The target was SsrA-binding protein from Candidatus Kaiserbacteria.

Target sequence: MSPSATLVSHPRARYDFEILETLTAGVSLLGTEVASLKKNQGKLVGSYVKLIKGVPMLLGAHIPPFQVANAPKDYSPTRDRALLLNKKEIAKLERELHEKNLTLIPLRFFRGGPHIKLEIALAKGKKKFDKRETIKKRDISRDIARKI

Starting minibinder: EIYFDELVDGGSIRFAFDPEDNELLVVAPEPGAVYMYVDVEDEADAREQAEELARNPFFVEVLRRLAQ

Predicted structure:
Amino acid sequence: MSPSATLVSHPRARYDFEILETLTAGVSLLGTEVASLKKNQGKLVGSYVKLIKGVPMLLGAHIPPFQVANAPKDYSPTRDRALLLNKKEIAKLERELHEKNLTLIPLRFFRGGPHIKLEIALAKGKKKFDKRETIKKRDISRDIARKI
Amino acid sequence: EIYFDELVDGGSIRFAFDPEDNELLVVAPEPGAVYMYVDVEDEADAREQAEELARNPFFVEVLRRLAQ
């Protein structure tokens, strides 16, 4: 069994979230991004995964280009990146994310062989306020703004 | 690799099955040479998943923009 090699990890995932389940996803990477990840460059802090029109999408992850001259002219280090999960995994996530108030977060880019993959987690946030308290505070703030 | 050429979306995205590792491969060969991999049970499973991906216009458009 070949050991997996972590290239970039989310340093605060376990601190901010309760990890319930992990999945391995393919990730849409440019050659310049692959080179950067192999040099351990990139940041997953603040990123998340969302299902958009049936496609899991990695949002907010930062990958610098390895050589700026080789990157597309309009390259964004935080571009949206399509992920690849099998059909059964997507169906499960659609159900669980909708019903259980859970979220998907990236844990790490890693090599489980010759290819870079993304480990993602079905997770529950550990925020100080529950979601009802956060919603109530937002609604109060909006009411005040409308009166001004 | 075993390519599913009937699923080619005008030549910009190709699907293939790798029997050695039991993976579906999605390739956008030019100019970025994007490669994505997912585990599958066998060739029939890979074809079924590739067909579903090929029918998803959002997925196809995301990869085409990346390959530009």
């Amino acid at each position: 069994m070949s050991p997996s090699a972590t290239l970039v990890s989310h340093p605060r995932a376990r601190y901010d979230f309760e990890i319930l389940e992990t999945l391995t996803a393919g990730v849409s990477l440019l050659g310049t991004e692959v080179a950067s990840l192999k040099k351990n460059q990139g940041k997953l802090v603040g990123s998340y995964v969302k299902l958009i029109k049936g496609v899991p999408m990695l949002l907010g992850a930062h990958i610098p280009p390895f050589q700026v001259a080789n990157a597309p002219k309009d390259y964004s280090p935080t571009r949206d990146r399509a992920l690849l999960l099998n059909k059964k995994e997507i169906a499960k996530l659609e159900r669980e994310l909708h019903e259980k108030n859970l979220t998907l977060i990236p844990l790490r880019f890693f090599r489980g062989g010759p290819h870079i993959k993304l480990e993602i987690a079905l997770a529950k946030g550990k925020k100080k306020f529950d979601k009802r308290e956060t919603i109530k505070k937002r609604d109060i703030s909006r009411d005040i703004a409308r009166k001004i | 690799e075993i390519y599913f050429d009937e699923l080619v979306d005008g030549g910009s995205i190709r699907f293939a099955f790798d029997p050695e590792d039991n993976e579906l491969l999605v390739v956008a060969p030019e100019p970025g040479a994007v490669y994505m991999y997912v585990d599958v049970e066998d060739e029939a499973d890979a074809r079924e998943q590739a067909e579903e991906l090929a029918r998803n216009p959002f997925f196809v458009e995301v990869l085409r923009r990346l390959a530009q």

Every structure and change in binding here was predicted, not measured.

## Variant 1

We begin with E23→N/F58→D. Binder E23 formed a salt bridge with target K117, while F58, on the second helix, lay against target I52, K53, V55 and M57. In the prediction, the pair appeared to strongly disfavor binding. No reliable complex emerged, perhaps because a charge pair and a hydrophobic contact went together. The starting design remained the parent, our best so far.

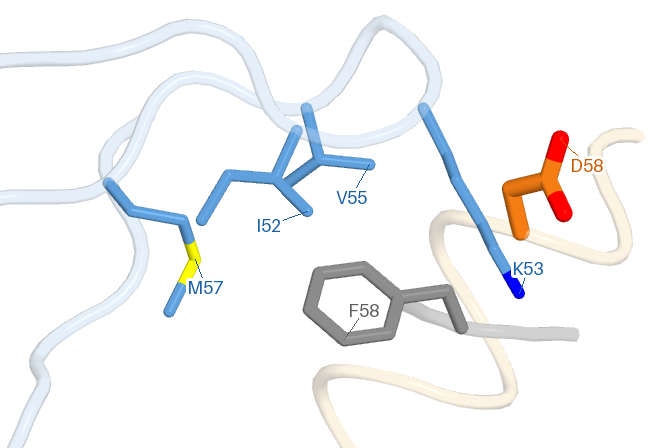
F58→D beside target I52, K53, V55 and M57, with the old side chain gray, the new orange and the target blue. Here and below, any dashes link polar atoms that lie close in one sampled model; the text goes by what most predictions agree on, which may be fewer bonds.

## Variant 2

E23→T/Y37→F changed that glutamate and a third-strand tyrosine, which hydrogen-bonded to target H115 and, backbone to backbone, G26. Against the parent, the predicted effect on binding was a reduction. F37 still touched H115 but made neither bond, and T23 had no lasting partner, so lost polar contacts were the likely cost.

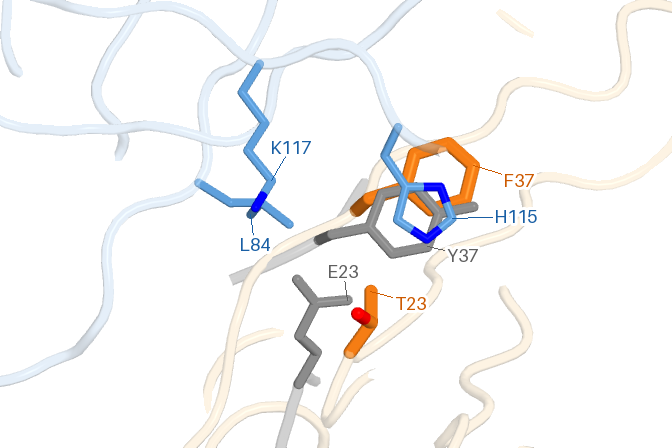
Y37→F/E23→T with target L84, H115 and K117.

## Variant 3

E23→A/Y37→I replaced the same partners of target K117, G26 and H115. It appeared highly detrimental to predicted binding. The binder could not be placed confidently; presumably these aliphatic side chains replaced neither the charge nor the ring.

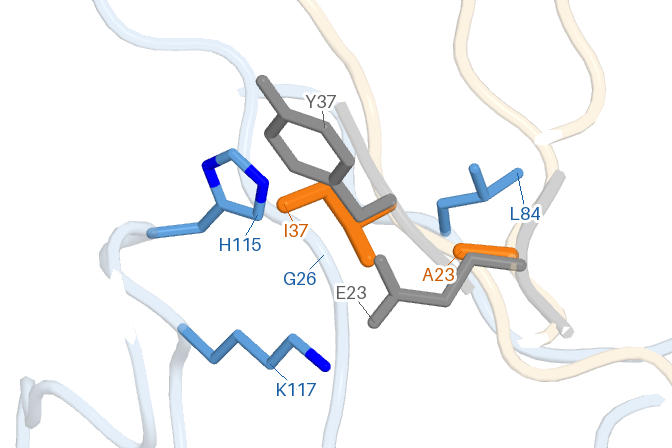
Y37→I/E23→A, laid onto the parent's pose, with target G26, H115 and K117.

## Variant 4

Next came Y35→E/Q49→L. Y35 only grazed target V27 and L29; Q49, on the first helix, contacted target N86 and K87, hydrogen-bonding to the latter's backbone. Per the model, the pair probably boosted affinity, and it became the parent. E35 grazed the same residues and L49 touched the target only lightly, so the contacts did not explain the gain.

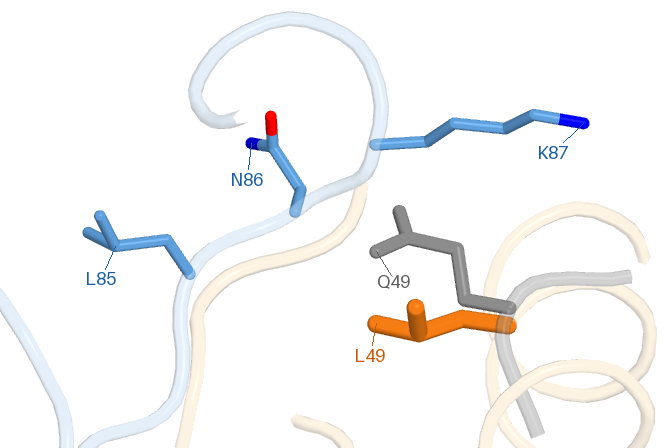
Q49→L with target L85, N86 and K87.

## Variant 5

E23→D/L66→Q shortened the acid facing target K117 and replaced a second-helix leucine resting on target R79. With these mutations, modelled binding was likely to be poorer. D23 kept its bridge, and Q66 hydrogen-bonded to target S28 and the D80 and A82 backbones. Losing polar links to target G31, H115 and K88 may have outweighed that.

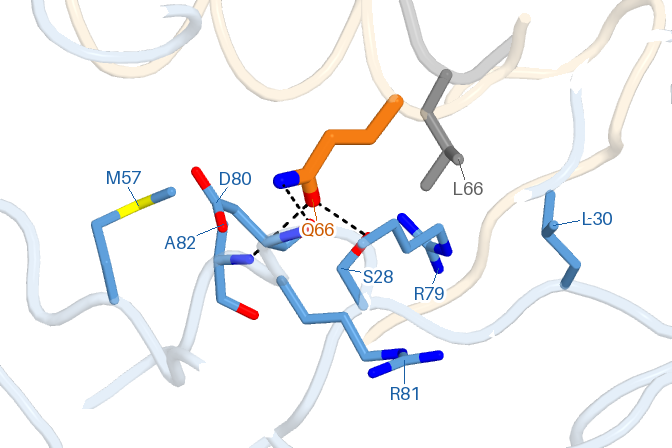
L66→Q with target S28, R79, D80, R81 and A82.

## Variant 6

G32→Q/L66→E changed that leucine and a loop glycine whose backbone bonded to target G31. Between parent and variant, neither was the better predicted binder, so the parent stayed. Q32 met target L30 and P72, while E66 paired with target R79 and bonded to S28 and A82. Lost hydrogen bonds at binder positions 32 and 37 plausibly offset those gains.

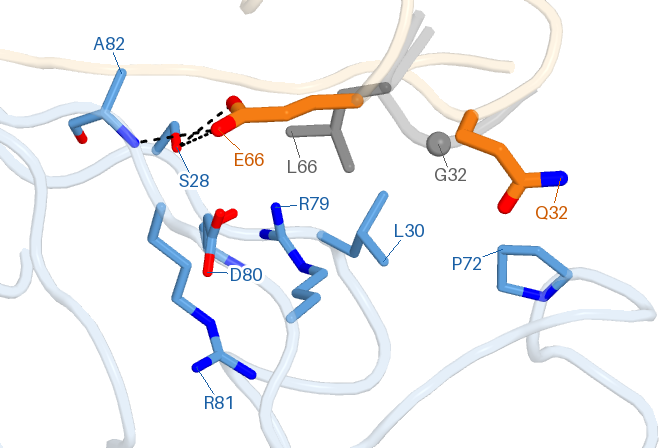
L66→E/G32→Q with target S28, L30, P72, R79 and A82.

## Variant 7

G32→R/V34→E altered the same glycine and a third-strand valine lying on target S28. Taken together, they appeared to disfavor modelled binding. R32 and E34 formed salt bridges with target D74 and R79, respectively, but binder M36 lost some packing and Y37 its backbone bond. The new pairings may have come at the expense of the strand's fit.

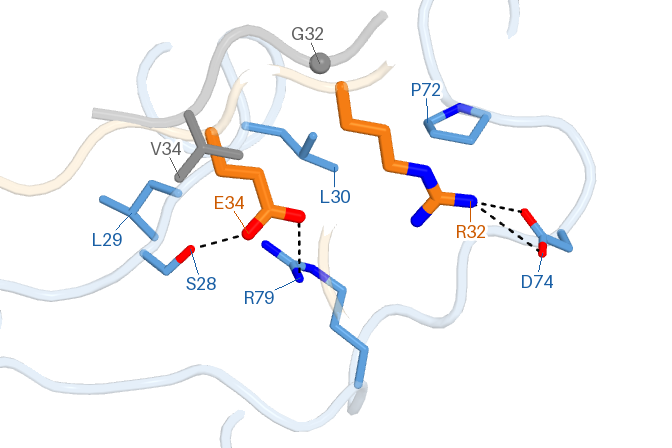
V34→E/G32→R with target S28, P72, D74 and R79.

## Variant 8

F58→Y/F59→Y added hydroxyls to two rings on the hydrophobic patch around target V55. The computed effect, relative to the parent, was reduced binding. Y59 bonded to the target's L83 backbone, but Y58 lost target M57, and binder E52 lost its bridge to target K87. Burying hydroxyls may have cost more than one bond repaid.

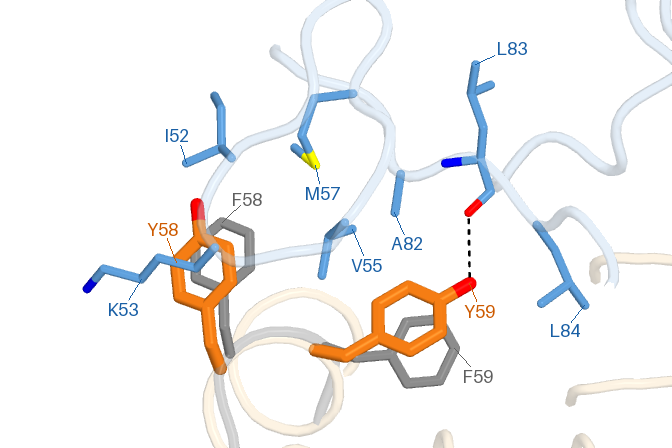
F58→Y/F59→Y with target V55, M57 and L83.

## Variant 9

In E23→L/V38→F, the partner of target K117 changed along with a third-strand valine against target L84 and L85. This appeared severely detrimental to predicted binding. No dependable pose was found; the missing charge, crowding by the ring, or both could have been responsible.

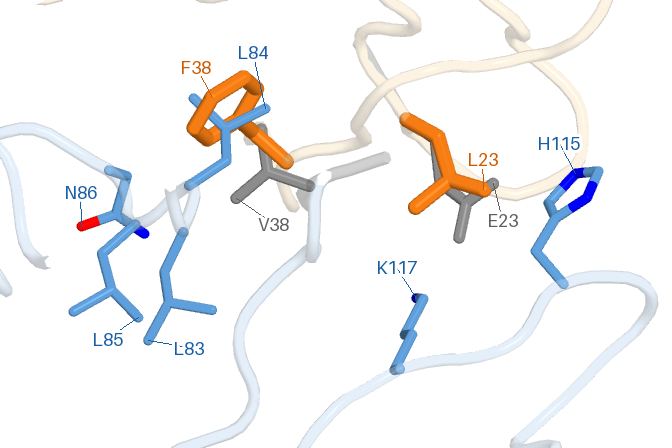
V38→F/E23→L, laid onto the parent's pose, with target L84, L85 and K117.

## Variant 10

G32→R/E35→R replaced the glycine bonded to target G31 and the glutamate skimming target V27 and L29. According to the model, affinity probably rose, and both arginines were carried forward. R32 lay on target P72 and bonded to the N70 backbone, while R35 merely brushed V27. That reach into the target loop may have helped, but G32→R had also featured in variant 7, so its companion evidently mattered.

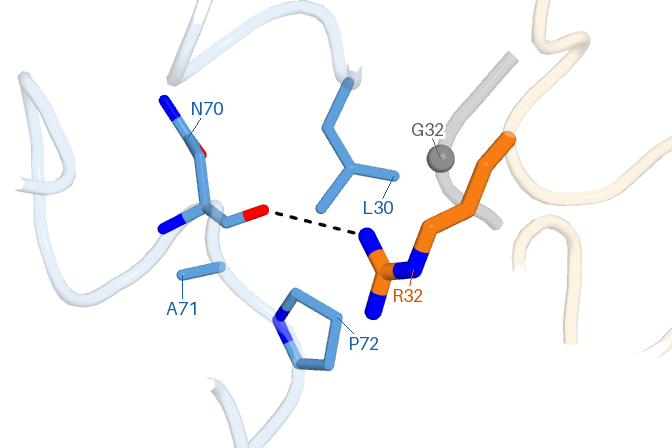
G32→R with target L30, N70, A71 and P72.

## Variant 11

R32→A/F58→E changed the arginine at target N70 and P72 and the ring spanning target I52, K53, V55 and M57. Binding was predicted to be much poorer. A32 hardly reached the target, and E58 retained only K53. A carboxylate probably suited that greasy patch badly, though the arginine's loss could have contributed.

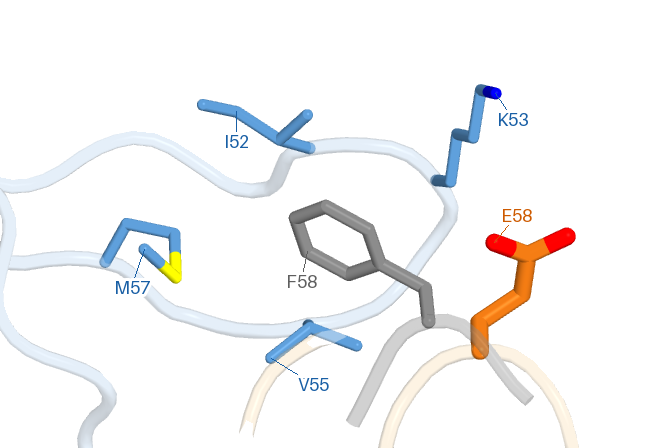
F58→E with target I52, K53, V55 and M57.

## Variant 12

F58→Y/F59→L revisited that ring and its neighbor, which touched target V55 and L84. Of the two designs, the parent was by far the better predicted binder. The pose shifted, putting Y58 against target D74 and R79 and leaving L59 just touching A82. This suggested that the phenylalanines together helped position the binder.

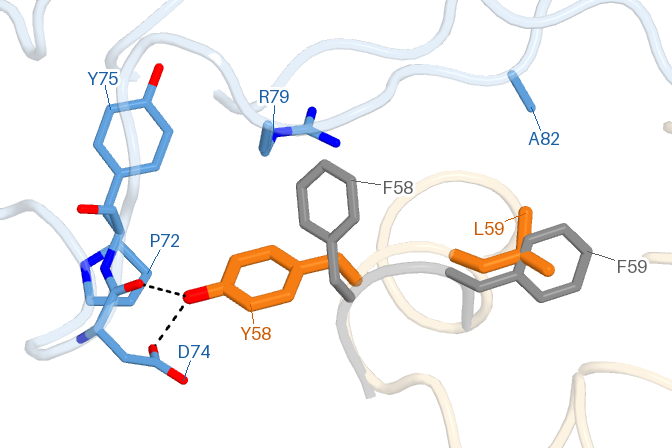
F58→Y/F59→L with target D74, R79 and A82, the parent laid onto the new pose.

## Variant 13

Then came M36→A/L66→G. M36, on the third strand, contacted target V27, S28, A82, L83 and L84; L66 now touched target S28, L30 and R79. The pair appeared to strongly favor modelled binding and became the parent. A36 kept S28 and L84, while G66 made little contact. Binder R35 gained a backbone bond to target L29, V34 reached target L30, and E23 bonded to target H115. Less bulk may have let the strand settle closer, although neither mutation was tested alone.

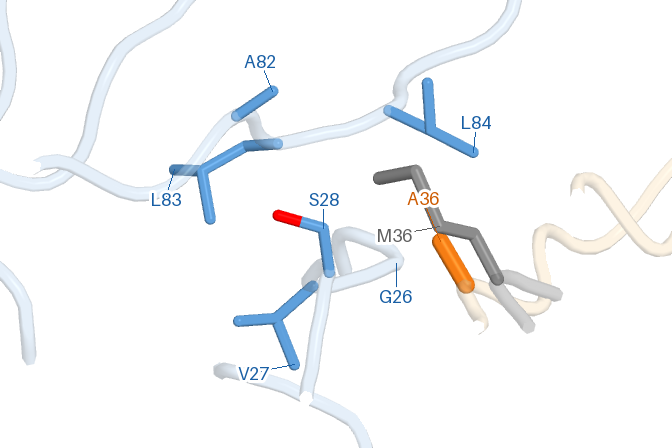
M36→A with target V27, S28, A82, L83 and L84.

## Variant 14

P57→A/F58→G changed a second-helix proline with no stable target contact and the ring over the target's V55 patch. Judged against the new parent, the effect was a drop in predicted binding. G58 only skimmed V55, and binder N56 lost its bond to target K53. Uncovering the patch was the likely cause.

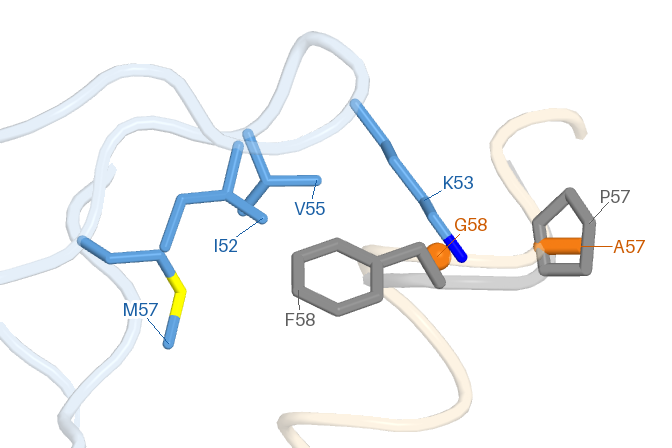
F58→G/P57→A with target I52, K53, V55 and M57.

## Variant 15

D9→E/F59→L involved a loop aspartate without a steady target partner and the ring contacting target V55, A82 and L84. It appeared detrimental to computed binding. E9 remained unengaged, L59 lost A82, and binder R32 traded target N70 for D74. Leucine perhaps filled the site less completely.

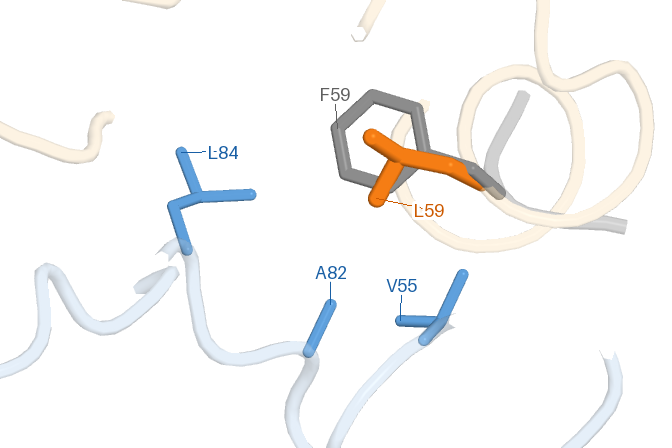
F59→L with target V55, A82 and L84.

## Variant 16

R32→M/N56→F replaced two loop residues that hydrogen-bonded to the target backbone, at N70 and K53 respectively. Per the model, affinity probably fell sharply. M32 rested on target L30 and P72, and F56 on target G54 and V55, while binder F58 and F59 each lost a contact. Nonpolar packing seemed a poor substitute for those directional bonds.

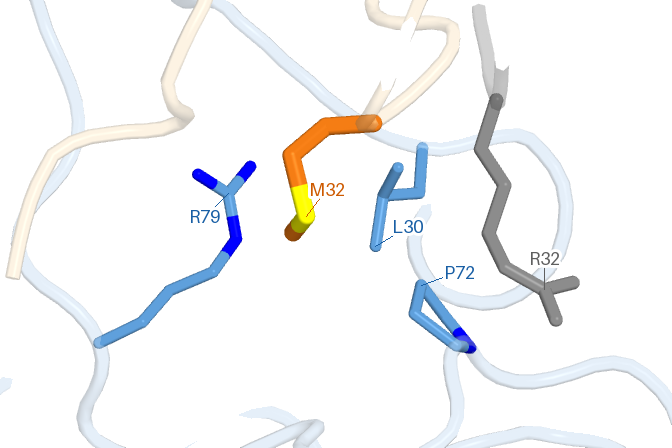
R32→M with target L30, P72 and R79, the parent laid onto the new pose.

## Variant 17

I2→P/F58→G combined a loop position lacking steady target contact with the ring on the target's V55 patch. With both made, binding was expected to be far poorer. G58 again scarcely touched V55, and P2 found no partner. The contacts did not explain the steeper fall than in variant 14.

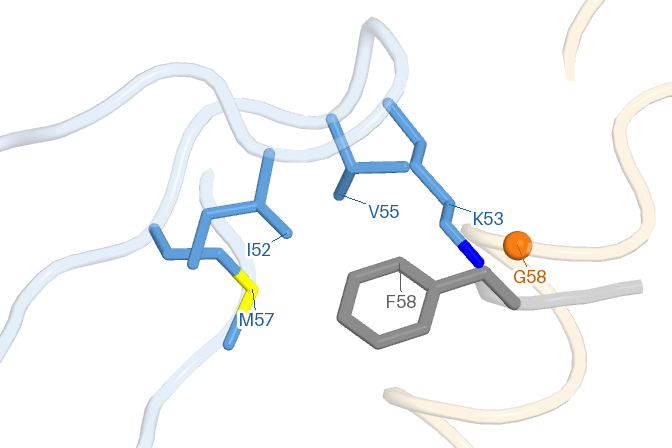
F58→G with target I52, K53, V55 and M57.

## Variant 18

A33→W/V34→Y enlarged a loop alanine grazing target L29, L30 and G31, and the valine on target S28 and L30. The better predicted binder was the parent, by a wide margin. W33 made little contact, Y34 exchanged S28 for target R79, and binder R32 lost target N70. The large rings may have displaced the loop.

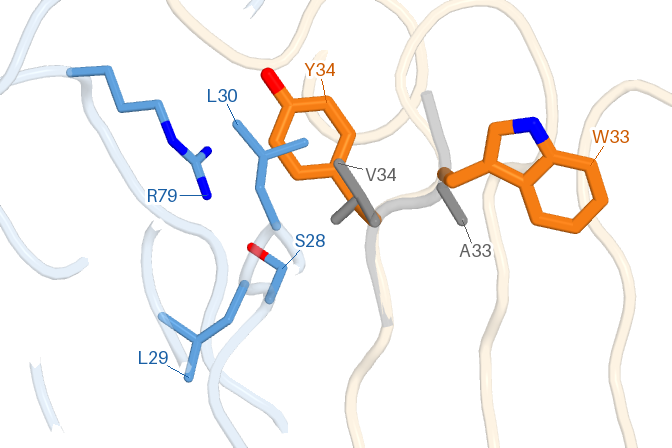
V34→Y/A33→W with target S28, L29, L30 and R79.

## Variant 19

A33→Y/E52→W changed that alanine and a first-helix glutamate salt-bridged to target K87. Together they appeared to disfavor predicted binding. Y33 added no firm contact, W52 touched K87 without pairing with its charge, and binder R32 again lost target N70. Those polar losses were a plausible cause.

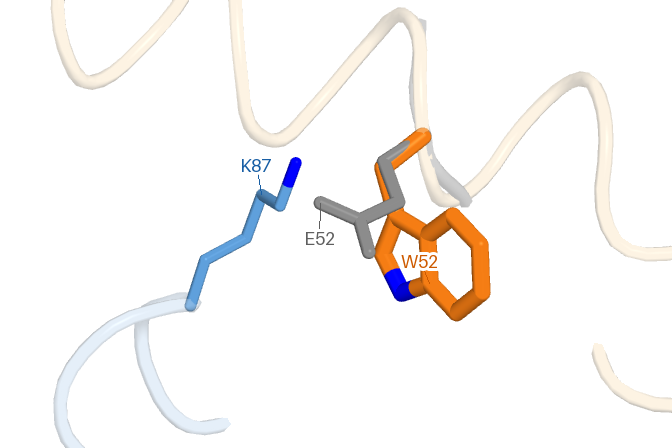
E52→W with target K87.

## What the predictions favored

The best design was variant 13, carrying G32→R/Y35→R/M36→A/Q49→L/L66→G. It had a confidently modelled interface and was predicted to bind far better than the start.

Final sequence: EIYFDELVDGGSIRFAFDPEDNELLVVAPEPRAVRAYVDVEDEADARELAEELARNPFFVEVLRRGAQ

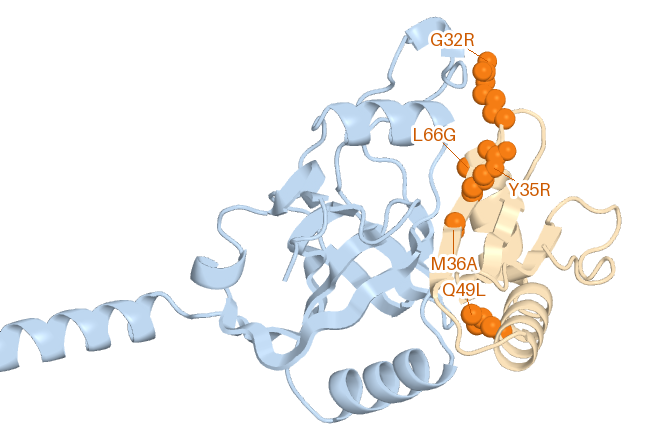
The final complex, target pale blue and binder pale orange, with side chains differing from the start as orange spheres.

So what did this target want? The predictions favored phenylalanines at binder positions 58 and 59, covering the hydrophobic surface of target I52, V55, M57, A82 and L84. Every variant replacing either fared worse, though always as a double mutation. Along the binder's third strand, they favored compact V34, A36 and V38, with Y37 against target H115 and a backbone bond to target L29. Glycine at position 66 accompanied that fit.

Around this core, they favored polar partners: binder E23 for target K117, E48 and E52 for target K87, and R32 and N56 for the target backbone at N70 and K53. They argued against acids or glycine at binder position 58, added bulk at 33, 34 or 38, and giving up the glutamates at 23 and 52. Extra hydrogen bonds and salt bridges did not ensure better predicted binding when existing contacts were lost in exchange.